# Mutating a minibinder against GldH

The target was the gliding motility-associated lipoprotein GldH from Lishizhenia, or possibly one domain of it: MVNKFVMILSLGLLLASCGERPMFDNSYTFNNNAWNQNEKAVFHVEVEDTLTPYYFDVQLRTTTDYGFSNLWVMVNITAPDSTTSKQAVKVNIADDKGKWIGTKSGSLVSSAMRFSAQQFPLKGSYTFEIEQATNQEEIQEIVDVGIRIIAKEK

Our starting point was this 69-residue minibinder: DDEDEYEQLVNILKKMGLSNKQAKEVEEKYKKAMKKVKKAGYSEDDVSIIITVTSNGNVKLIFPSPDDQ

Predicted complex (target, then binder):
Amino acid sequence: MVNKFVMILSLGLLLASCGERPMFDNSYTFNNNAWNQNEKAVFHVEVEDTLTPYYFDVQLRTTTDYGFSNLWVMVNITAPDSTTSKQAVKVNIADDKGKWIGTKSGSLVSSAMRFSAQQFPLKGSYTFEIEQATNQEEIQEIVDVGIRIIAKEK
Amino acid sequence: DDEDEYEQLVNILKKMGLSNKQAKEVEEKYKKAMKKVKKAGYSEDDVSIIITVTSNGNVKLIFPSPDDQ
């Protein structure tokens, strides 16, 4: 008797939790919080669903010692058919008064840039390569960069 | 300031494979877009941009909507 009610309640909780899962969520961590111009963060994404629109987020974590209000990155995308595209992305980190735009947690600031939701054109393996796109050989105070891909509901 | 950002943008566009002429054309579109953003009452630091260059040479300039946040 009790086991049946407990199982139903437990299953309901699990179903509620499963509704928010991203299709892809991964990050690349830099040694000593330093991002060299020759260092690429590489992500391999397997796509099966070409009908659902997905949000694509470029995520960045910096320290509170990061000295700029934004960071330009280049995202190089290789599709399963070997076609390529390059995207220059400006991630805003602080406003013109120095107030953090993202979320501060202790000594870390989380910032993101969200692309408008779109369908993937092809099934298969996509490669995403992210480089810092500044004029500096090495940028300090960058903890990690990541990609999150999540379905747009509707 | 503004000139430093535009010089950085041109350098990025050349790294993406654009010719000098193409990079200057995109820079001018960016300048015009940023003037519209300022007239609308937004700070330049609150606005982000995506510049897409495809393998066939198409270039698109996209300002993500706040509604997509």
């Amino acid at each position: 008797m009790v086991n049946k009610f407990v199982m139903i309640l437990s299953l309901g909780l699990l179903l509620a939790s499963c509704g928010e899962r991203p299709m892809f969520d991964n990050s690349y961590t830099f040694n000593n919080n330093a991002w060299n111009q020759n260092e690429k963060a590489v992500f391999h994404v397997e796509v099966e669903d070409t009908l659902t629109p997905y949000y694509f987020d470029v995520q960045l974590r910096t320290t509170t010692d990061y000295g700029f209000s934004n960071l330009w990155v280049m995202v190089n995308i290789t599709a399963p058919d070997s076609t390529t595209s390059k995207q220059a992305v400006k991630v805003n980190i602080a406003d013109d008064k120095g107030k953090w735009i993202g979320t501060k947690s202790g000594s870390l600031v989380s910032s993101a840039m969200r692309f408008s939701a779109q369908q993937f054109p092809l099934k298969g393996s996509y490669t995403f390569e992210i480089e810092q796109a500044t004029n500096q050989e090495e940028i300090q105070e960058i903890v990690d960069v990541g990609i999150r891909i999540i379905a747009k509901e509707k | 300031d503004d000139e430093d950002e535009y010089e950085q943008l041109v350098n990025i566009l050349k790294k993406m494979g654009l010719s000098n002429k193409q990079a200057k054309e995109v820079e001018e579109k960016y300048k015009k877009a940023m003037k519209k953003v300022k007239k609308a009452g937004y700070s330049e630091d609150d606005v982000s941009i995506i510049i897409t260059v495809t393998s066939n040479g198409n270039v698109k300039l996209i300002f993500p909507s706040p509604d997509d946040q």

The site was largely made of strands. The binder's first strand paired with the target backbone at K86 and A88, while its first helix lay against target W72, M74 and A133. Every verdict on binding came from a prediction about the interface, so structures and outcomes alike were computed, never measured.

A script made each design from the running best, initially the starting sequence. Mutations always refer to the binder, and target residues are identified as such.

## 1. Q8→M/D46→E/S55→E

Q8 grazed target W72 and A133 through N135, S55 grazed target T84, and D46 had no lasting contact. Computed binding went up, making this the running best. M8 settled against target W72, T134 and N135, while E55 lay against target T83 and hydrogen-bonded to T84. Either closer fit may have outweighed K15's lost hydrogen bond to target T134.

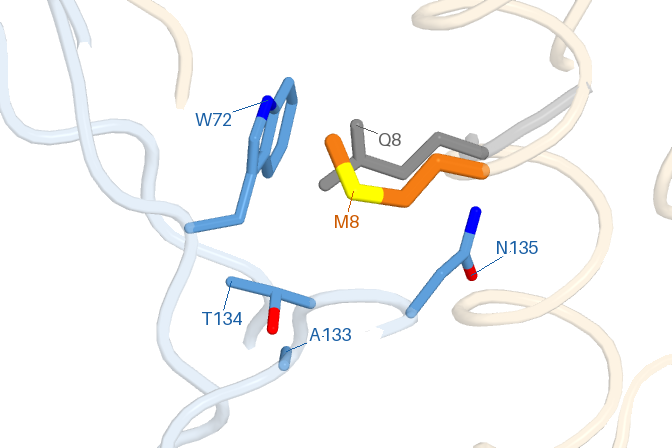
Q8→M near target W72, A133, T134 and N135, with the old side chain gray, the new one orange and target residues blue. Throughout, dashed lines are the polar contacts of just the one model drawn; only those that persist from model to model count as bonds in the text.

## 2. I12→K/M16→Y

In the first helix, I12 rested on target W72 and A133, and M16 on target M74 and K86 through A88. Computed binding went down sharply, and the pair was dropped. The binder could not be placed reliably. A buried charge or an oversized ring might have spoiled this largely nonpolar patch.

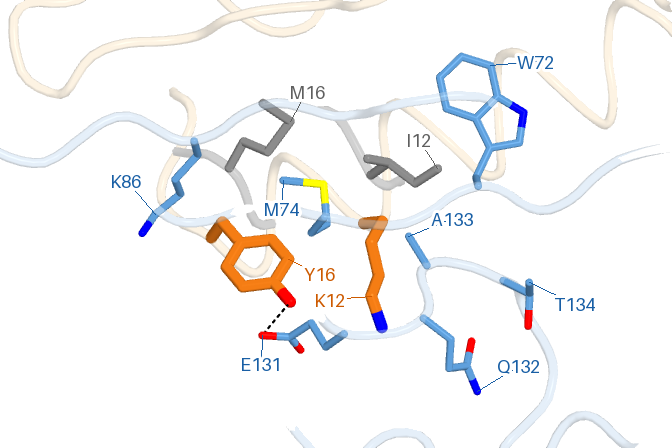
I12→K/M16→Y with target W72, M74, K86 and A133.

## 3. N11→Q/V47→K/V53→I

N11 brushed target N135, while the backbones of V47 and V53 hydrogen-bonded to target N92 and K86, respectively. Computed binding held about level, so the running best stayed. I53 kept its backbone bond, but Q11 and K47 made no lasting contact. New contacts elsewhere, including Y30 against target W72, may have offset the losses.

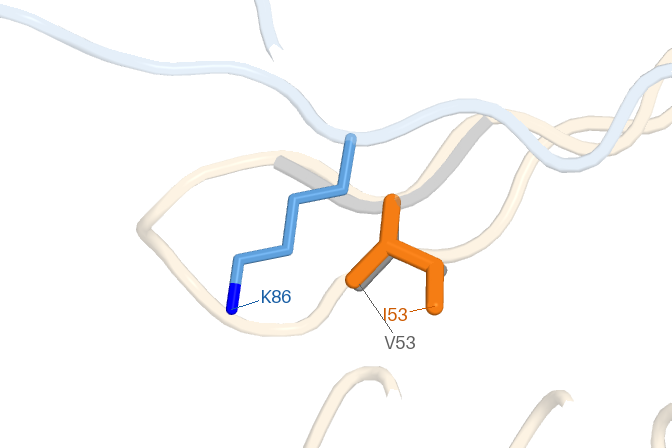
V53→I beside target K86.

## 4. D45→Y/F63→M

Loop residue D45 touched target D95 and I101, with its negative charge near both D95 and D96. F63, in the second strand, had no regular partner. Here computed binding went up, and both mutations were kept.

Y45 retained a backbone bond to target N92, lay against target D95, D96 and I101, and hydrogen-bonded to that D96. M63 only skimmed target S116. Replacing a repelled carboxylate with a neutral hydrogen-bond donor was a plausible cause, though it was not tested alone.

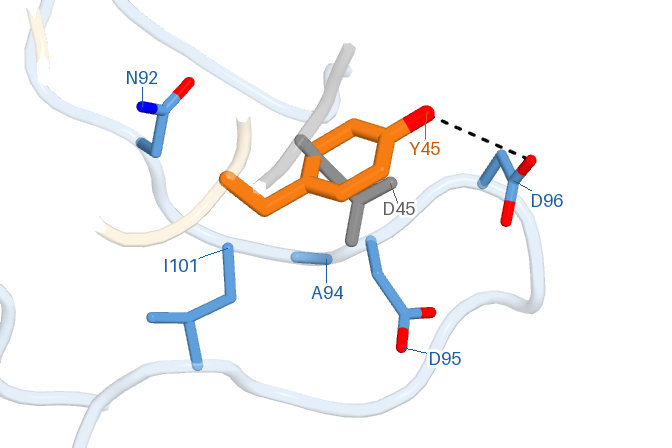
D45→Y among target N92, D95, D96 and I101.

## 5. S48→E

S48, in the first strand, touched target M113 and hydrogen-bonded to target N92 and the K90 backbone. Computed binding went down, so serine stayed. E48 still reached target M113 but made neither hydrogen bond, suggesting that a short hydroxyl suited this spot better than a long, charged side chain.

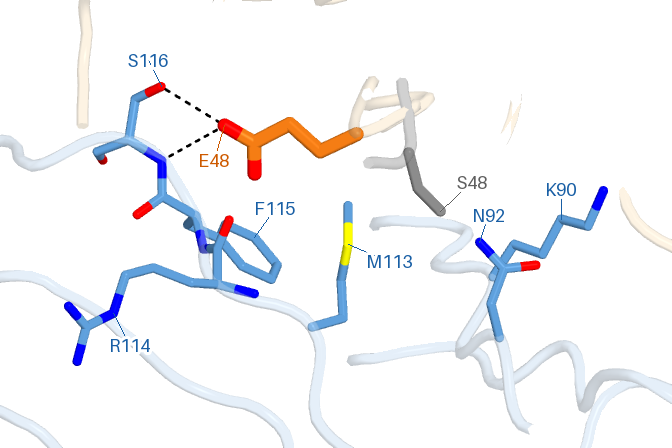
S48→E near target K90, N92 and M113.

## 6. I12→V/E25→A/T54→S

I12 sat on target W72 and A133, T54 grazed target T84 and S85, and E25, in the second helix, had no stable contact. The design became the running best as computed binding went up. All three positions kept their contact patterns, while I50 traded target M113 for V89. The contacts did not clearly explain the gain.

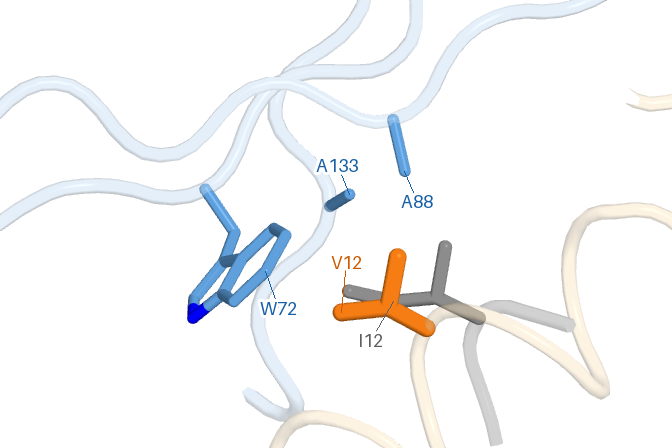
I12→V with target W72, A88 and A133.

## 7. N11→T/V53→L

N11 by now had no consistent partner, and V53 paired with the backbone of target K86. Computed binding went up, and both mutations were carried forward. T11 nestled against target N135, while L53 preserved the strand pairing. The added helix contact may have helped, though leucine's share could not be separated.

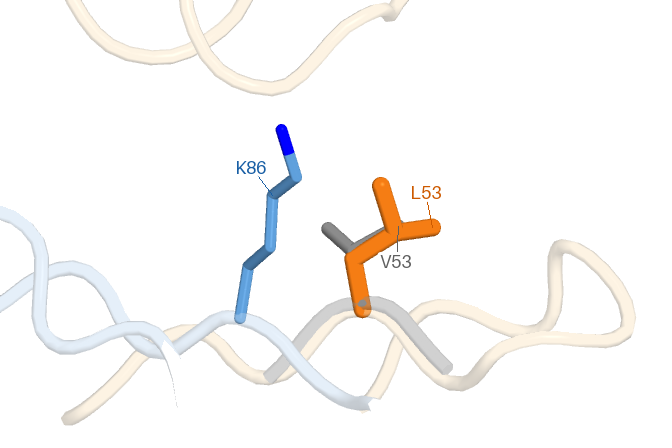
V53→L beside target K86.

## 8. E5→H/S48→D

E5, in the first helix, formed a salt bridge with target K90, while S48 bonded to that lysine's backbone and touched target M113. Computed binding went down steeply, and neither mutation was kept.

H5 hydrogen-bonded to target K90, and D48 took over the salt bridge but lacked serine's bond to the backbone. I51 also lost contact with target W72. Alongside design 5, this suggested that a carboxylate fitted position 48 poorly, even with a positive partner.

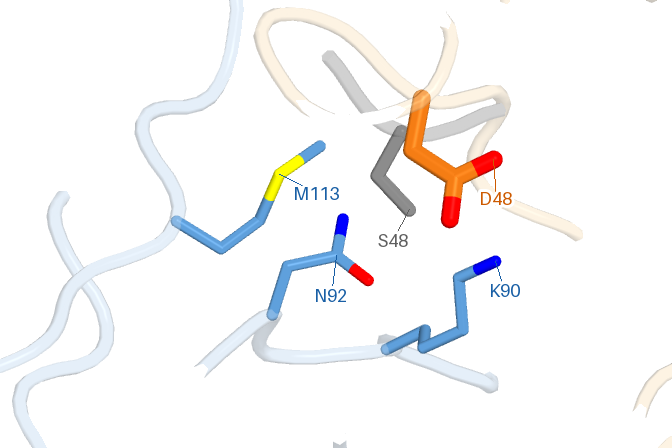
S48→D near target K90, N92 and M113.

## 9. D68→E

Near the binder's end, D68 touched target Y55, hydrogen-bonded to target S116 and A117, and formed a salt bridge with target K152. Computed binding hardly moved, and aspartate stayed. E68 kept everything except the hydrogen bond to target S116, so the extra length apparently mattered little.

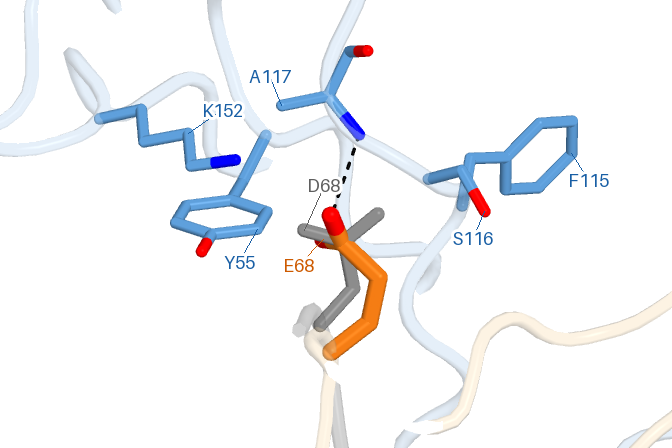
D68→E among target Y55, S116, A117 and K152.

## 10. M16→G/D67→T

M16 lay across target M74 and K86 through A88, whereas loop residue D67 only brushed target Y55 and K152. With this pair computed binding went down, leaving the running best in place. T67 kept the same faint contacts, but G16 scarcely reached target M74 and K86. Glycine probably cost nonpolar packing and may also have loosened the helix.

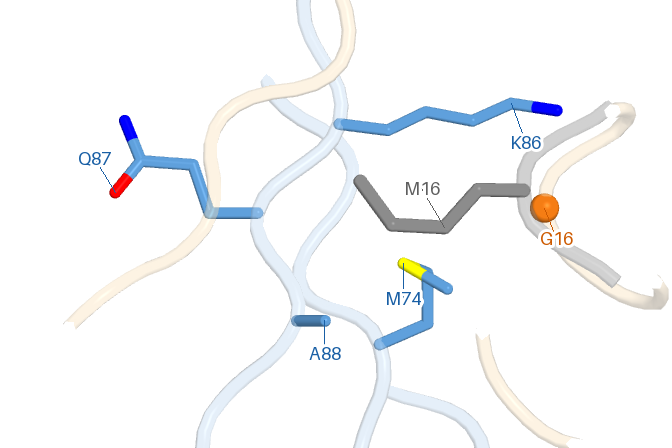
M16→G with target M74, K86, Q87 and A88.

## 11. P64→K

P64, in the second strand, had no persistent target contact at this stage. Computed binding went up, giving a new running best. K64 hydrogen-bonded to target S116 in place of binder D68. Elsewhere, I49 regained backbone pairing with target K90, and I50 returned to target M113. Removing proline's constraint may have let the strands settle, so the gain need not have come from charge.

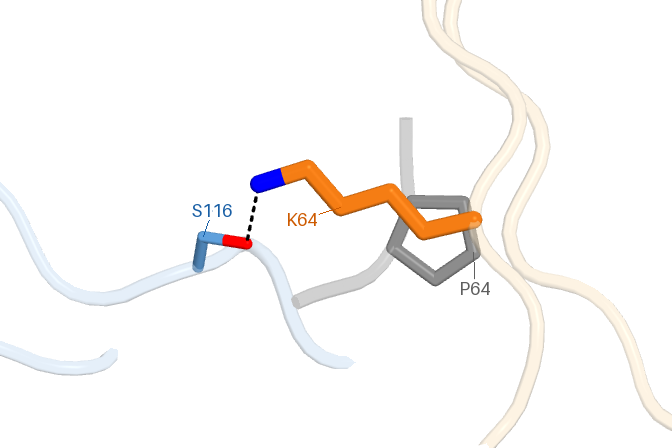
P64→K beside target S116.

## 12. M8→Q

M8 leaned on target W72 and T134. With the original glutamine restored, computed binding was essentially unchanged, and the running best kept methionine. Q8 touched target W72 and hydrogen-bonded to both it and target N70. Polar bonds apparently could stand in for methionine's packing here.

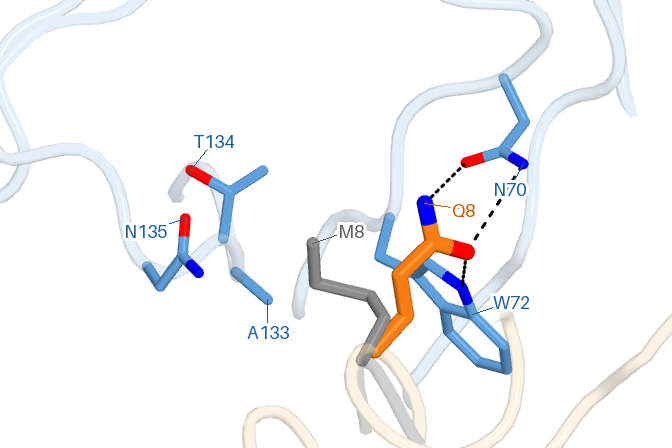
M8→Q near target N70, W72 and T134.

## 13. V12→M/S48→F/I51→F

V12 and I51 both rested on target W72, I51 also paired with target A88, and S48 grazed target M113. Computed binding went far down, and the design was discarded. No trustworthy bound arrangement emerged. Three larger side chains may have overcrowded the interface, but none could be blamed individually.

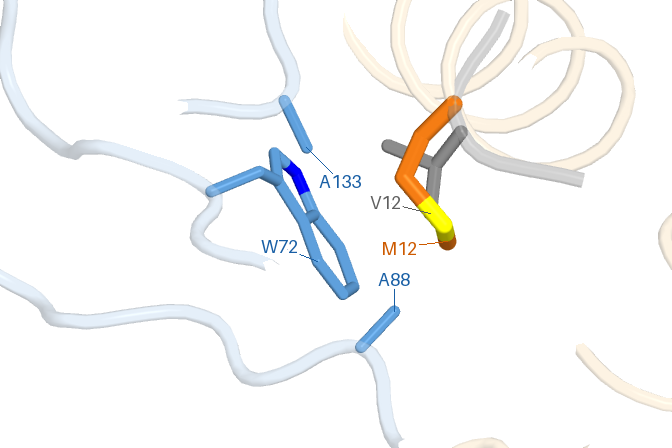
V12→M with target W72, A88 and A133.

## 14. I50→Y/E55→D

I50, in the first strand, covered target M113 and F115, while E55 touched target T83 and paired with T84. Computed binding stayed about the same, and neither mutation was adopted. Y50 additionally reached target V89, and D55 preserved the backbone pairing, while M8 slipped off target W72. There seemed to be room for a ring at position 50, without evident benefit.

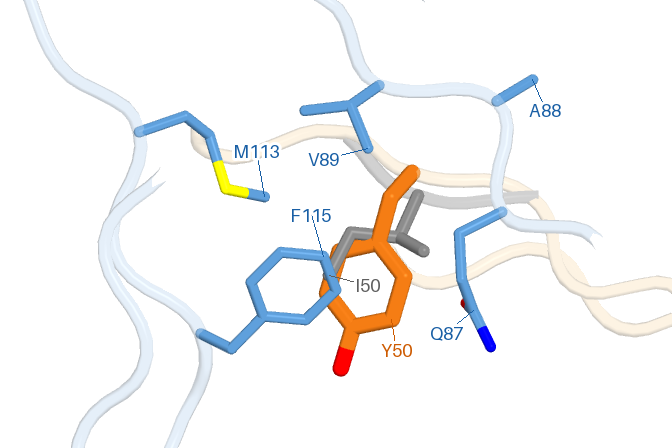
I50→Y near target V89, M113 and F115.

## 15. M16→W/I50→Y

M16 contacted target M74, K86 and A88, and I50 contacted target M113 and F115. Computed binding went down markedly, so the running best stood. Y50 made the same contacts as in design 14. W16 reached target Q87 instead of A88, and along the helix V12 lost target W72 and K15 lost target A133. Tryptophan was the likelier cause, perhaps wedging the helix away.

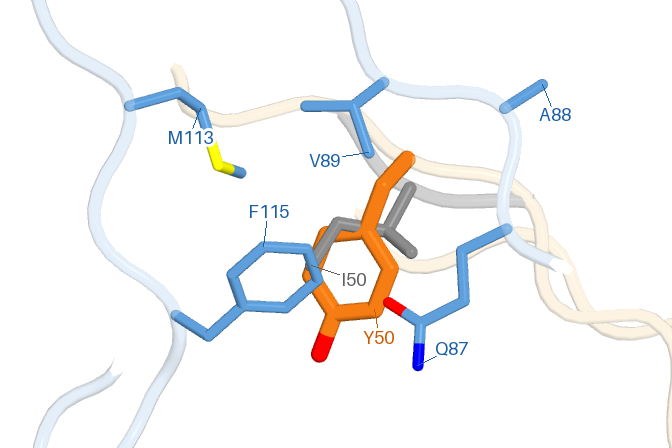
I50→Y with target Q87, V89, M113 and F115.

## 16. V47→S/K64→S

The backbone of loop residue V47 bonded to target N92, and K64 bonded to target S116. Computed binding went down by a wide margin, and the pair was set aside.

S47 had no lasting contact, S64 bonded to the backbone of target R114, and I49 lost its pairing with target K90. Position 47 had lost its bond in design 3 without a net cost, so wider loosening of the strand seemed the better explanation.

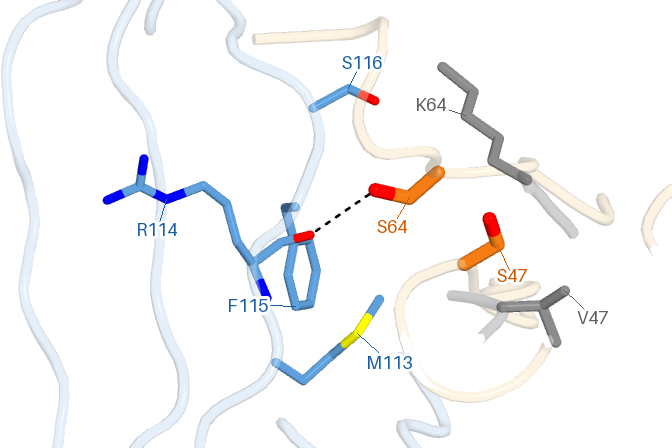
V47→S/K64→S with target M113, R114, F115 and S116.

## 17. E5→Q/K64→E

E5 held its salt bridge to target K90, and K64 its hydrogen bond to target S116. Computed binding showed little change, and the running best was retained. Q5 made no regular contact, while E64 still bonded to target S116. Unless opposing effects cancelled, neither the salt bridge nor a positive charge at position 64 was essential.

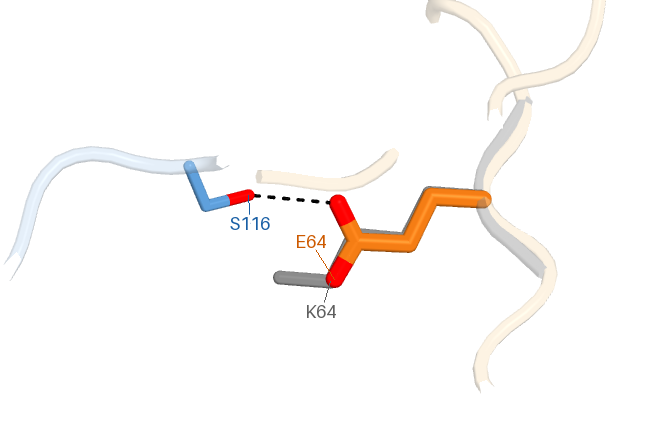
K64→E beside target S116.

## 18. D4→E/E5→H

Early in the first helix, D4 had no stable partner, and E5 was salt-bridged to target K90. Computed binding went up, and both mutations were kept. E4 only brushed target F68, and H5 only brushed target S69, N70 and K90, while M8 and Y45 lost contacts. These changes did not explain the gain, but the result pointed further toward S48→D as the trouble in design 8.

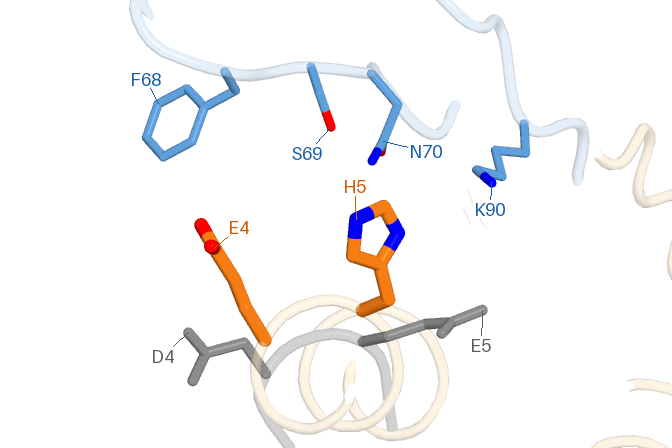
D4→E/E5→H near target F68, S69, N70 and K90.

## What the predictions favored

Design 18 was the best overall, with computed binding far above the start. It combined the mutations of designs 1, 4, 6, 7, 11 and 18.

Its sequence was: DDEEHYEMLVTVLKKMGLSNKQAKAVEEKYKKAMKKVKKAGYSEYEVSIIITLSENGNVKLIMKSPDDQ

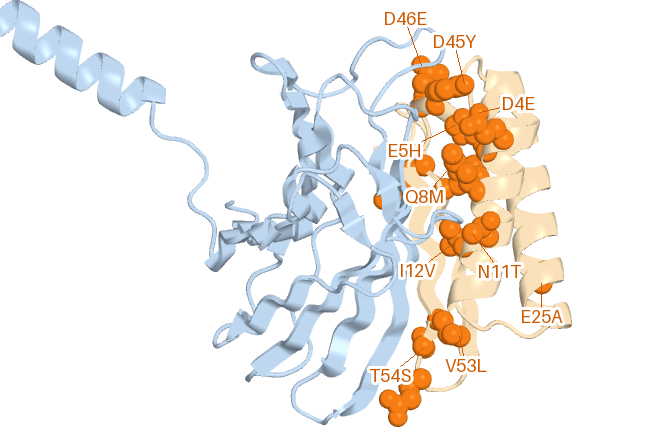
The final complex, with the target pale blue, the binder pale orange and side chains that differ from the start as orange spheres.

The predictions favored a binder that paired strand to strand with GldH, joining the backbones of I49, I51, L53 and E55 to target K90, A88, K86 and T84, respectively. Aliphatic side chains at 9, 12, 49 and 51 gathered around target W72, and a flexible methionine at 16 covered target M74 and A88. Isoleucine or tyrosine at 50 could cover target M113 and F115.

Around that core, the favored designs had a small serine at 48, a neutral tyrosine at 45 beside target D95 and D96, and threonine at 11 against target N135, although the last two arrived with other mutations. Position 64 suited a long polar side chain able to reach target S116, apparently with either charge. Positions 5, 8 and 68 tolerated some variation.

The predictions argued against carboxylates at 48 and proline at 64. With less certainty, because the mutations came in groups, they also argued against glycine or aromatic rings at 16, lysine or methionine at 12, phenylalanines at 48 and 51, and serines at 47 and 64 together.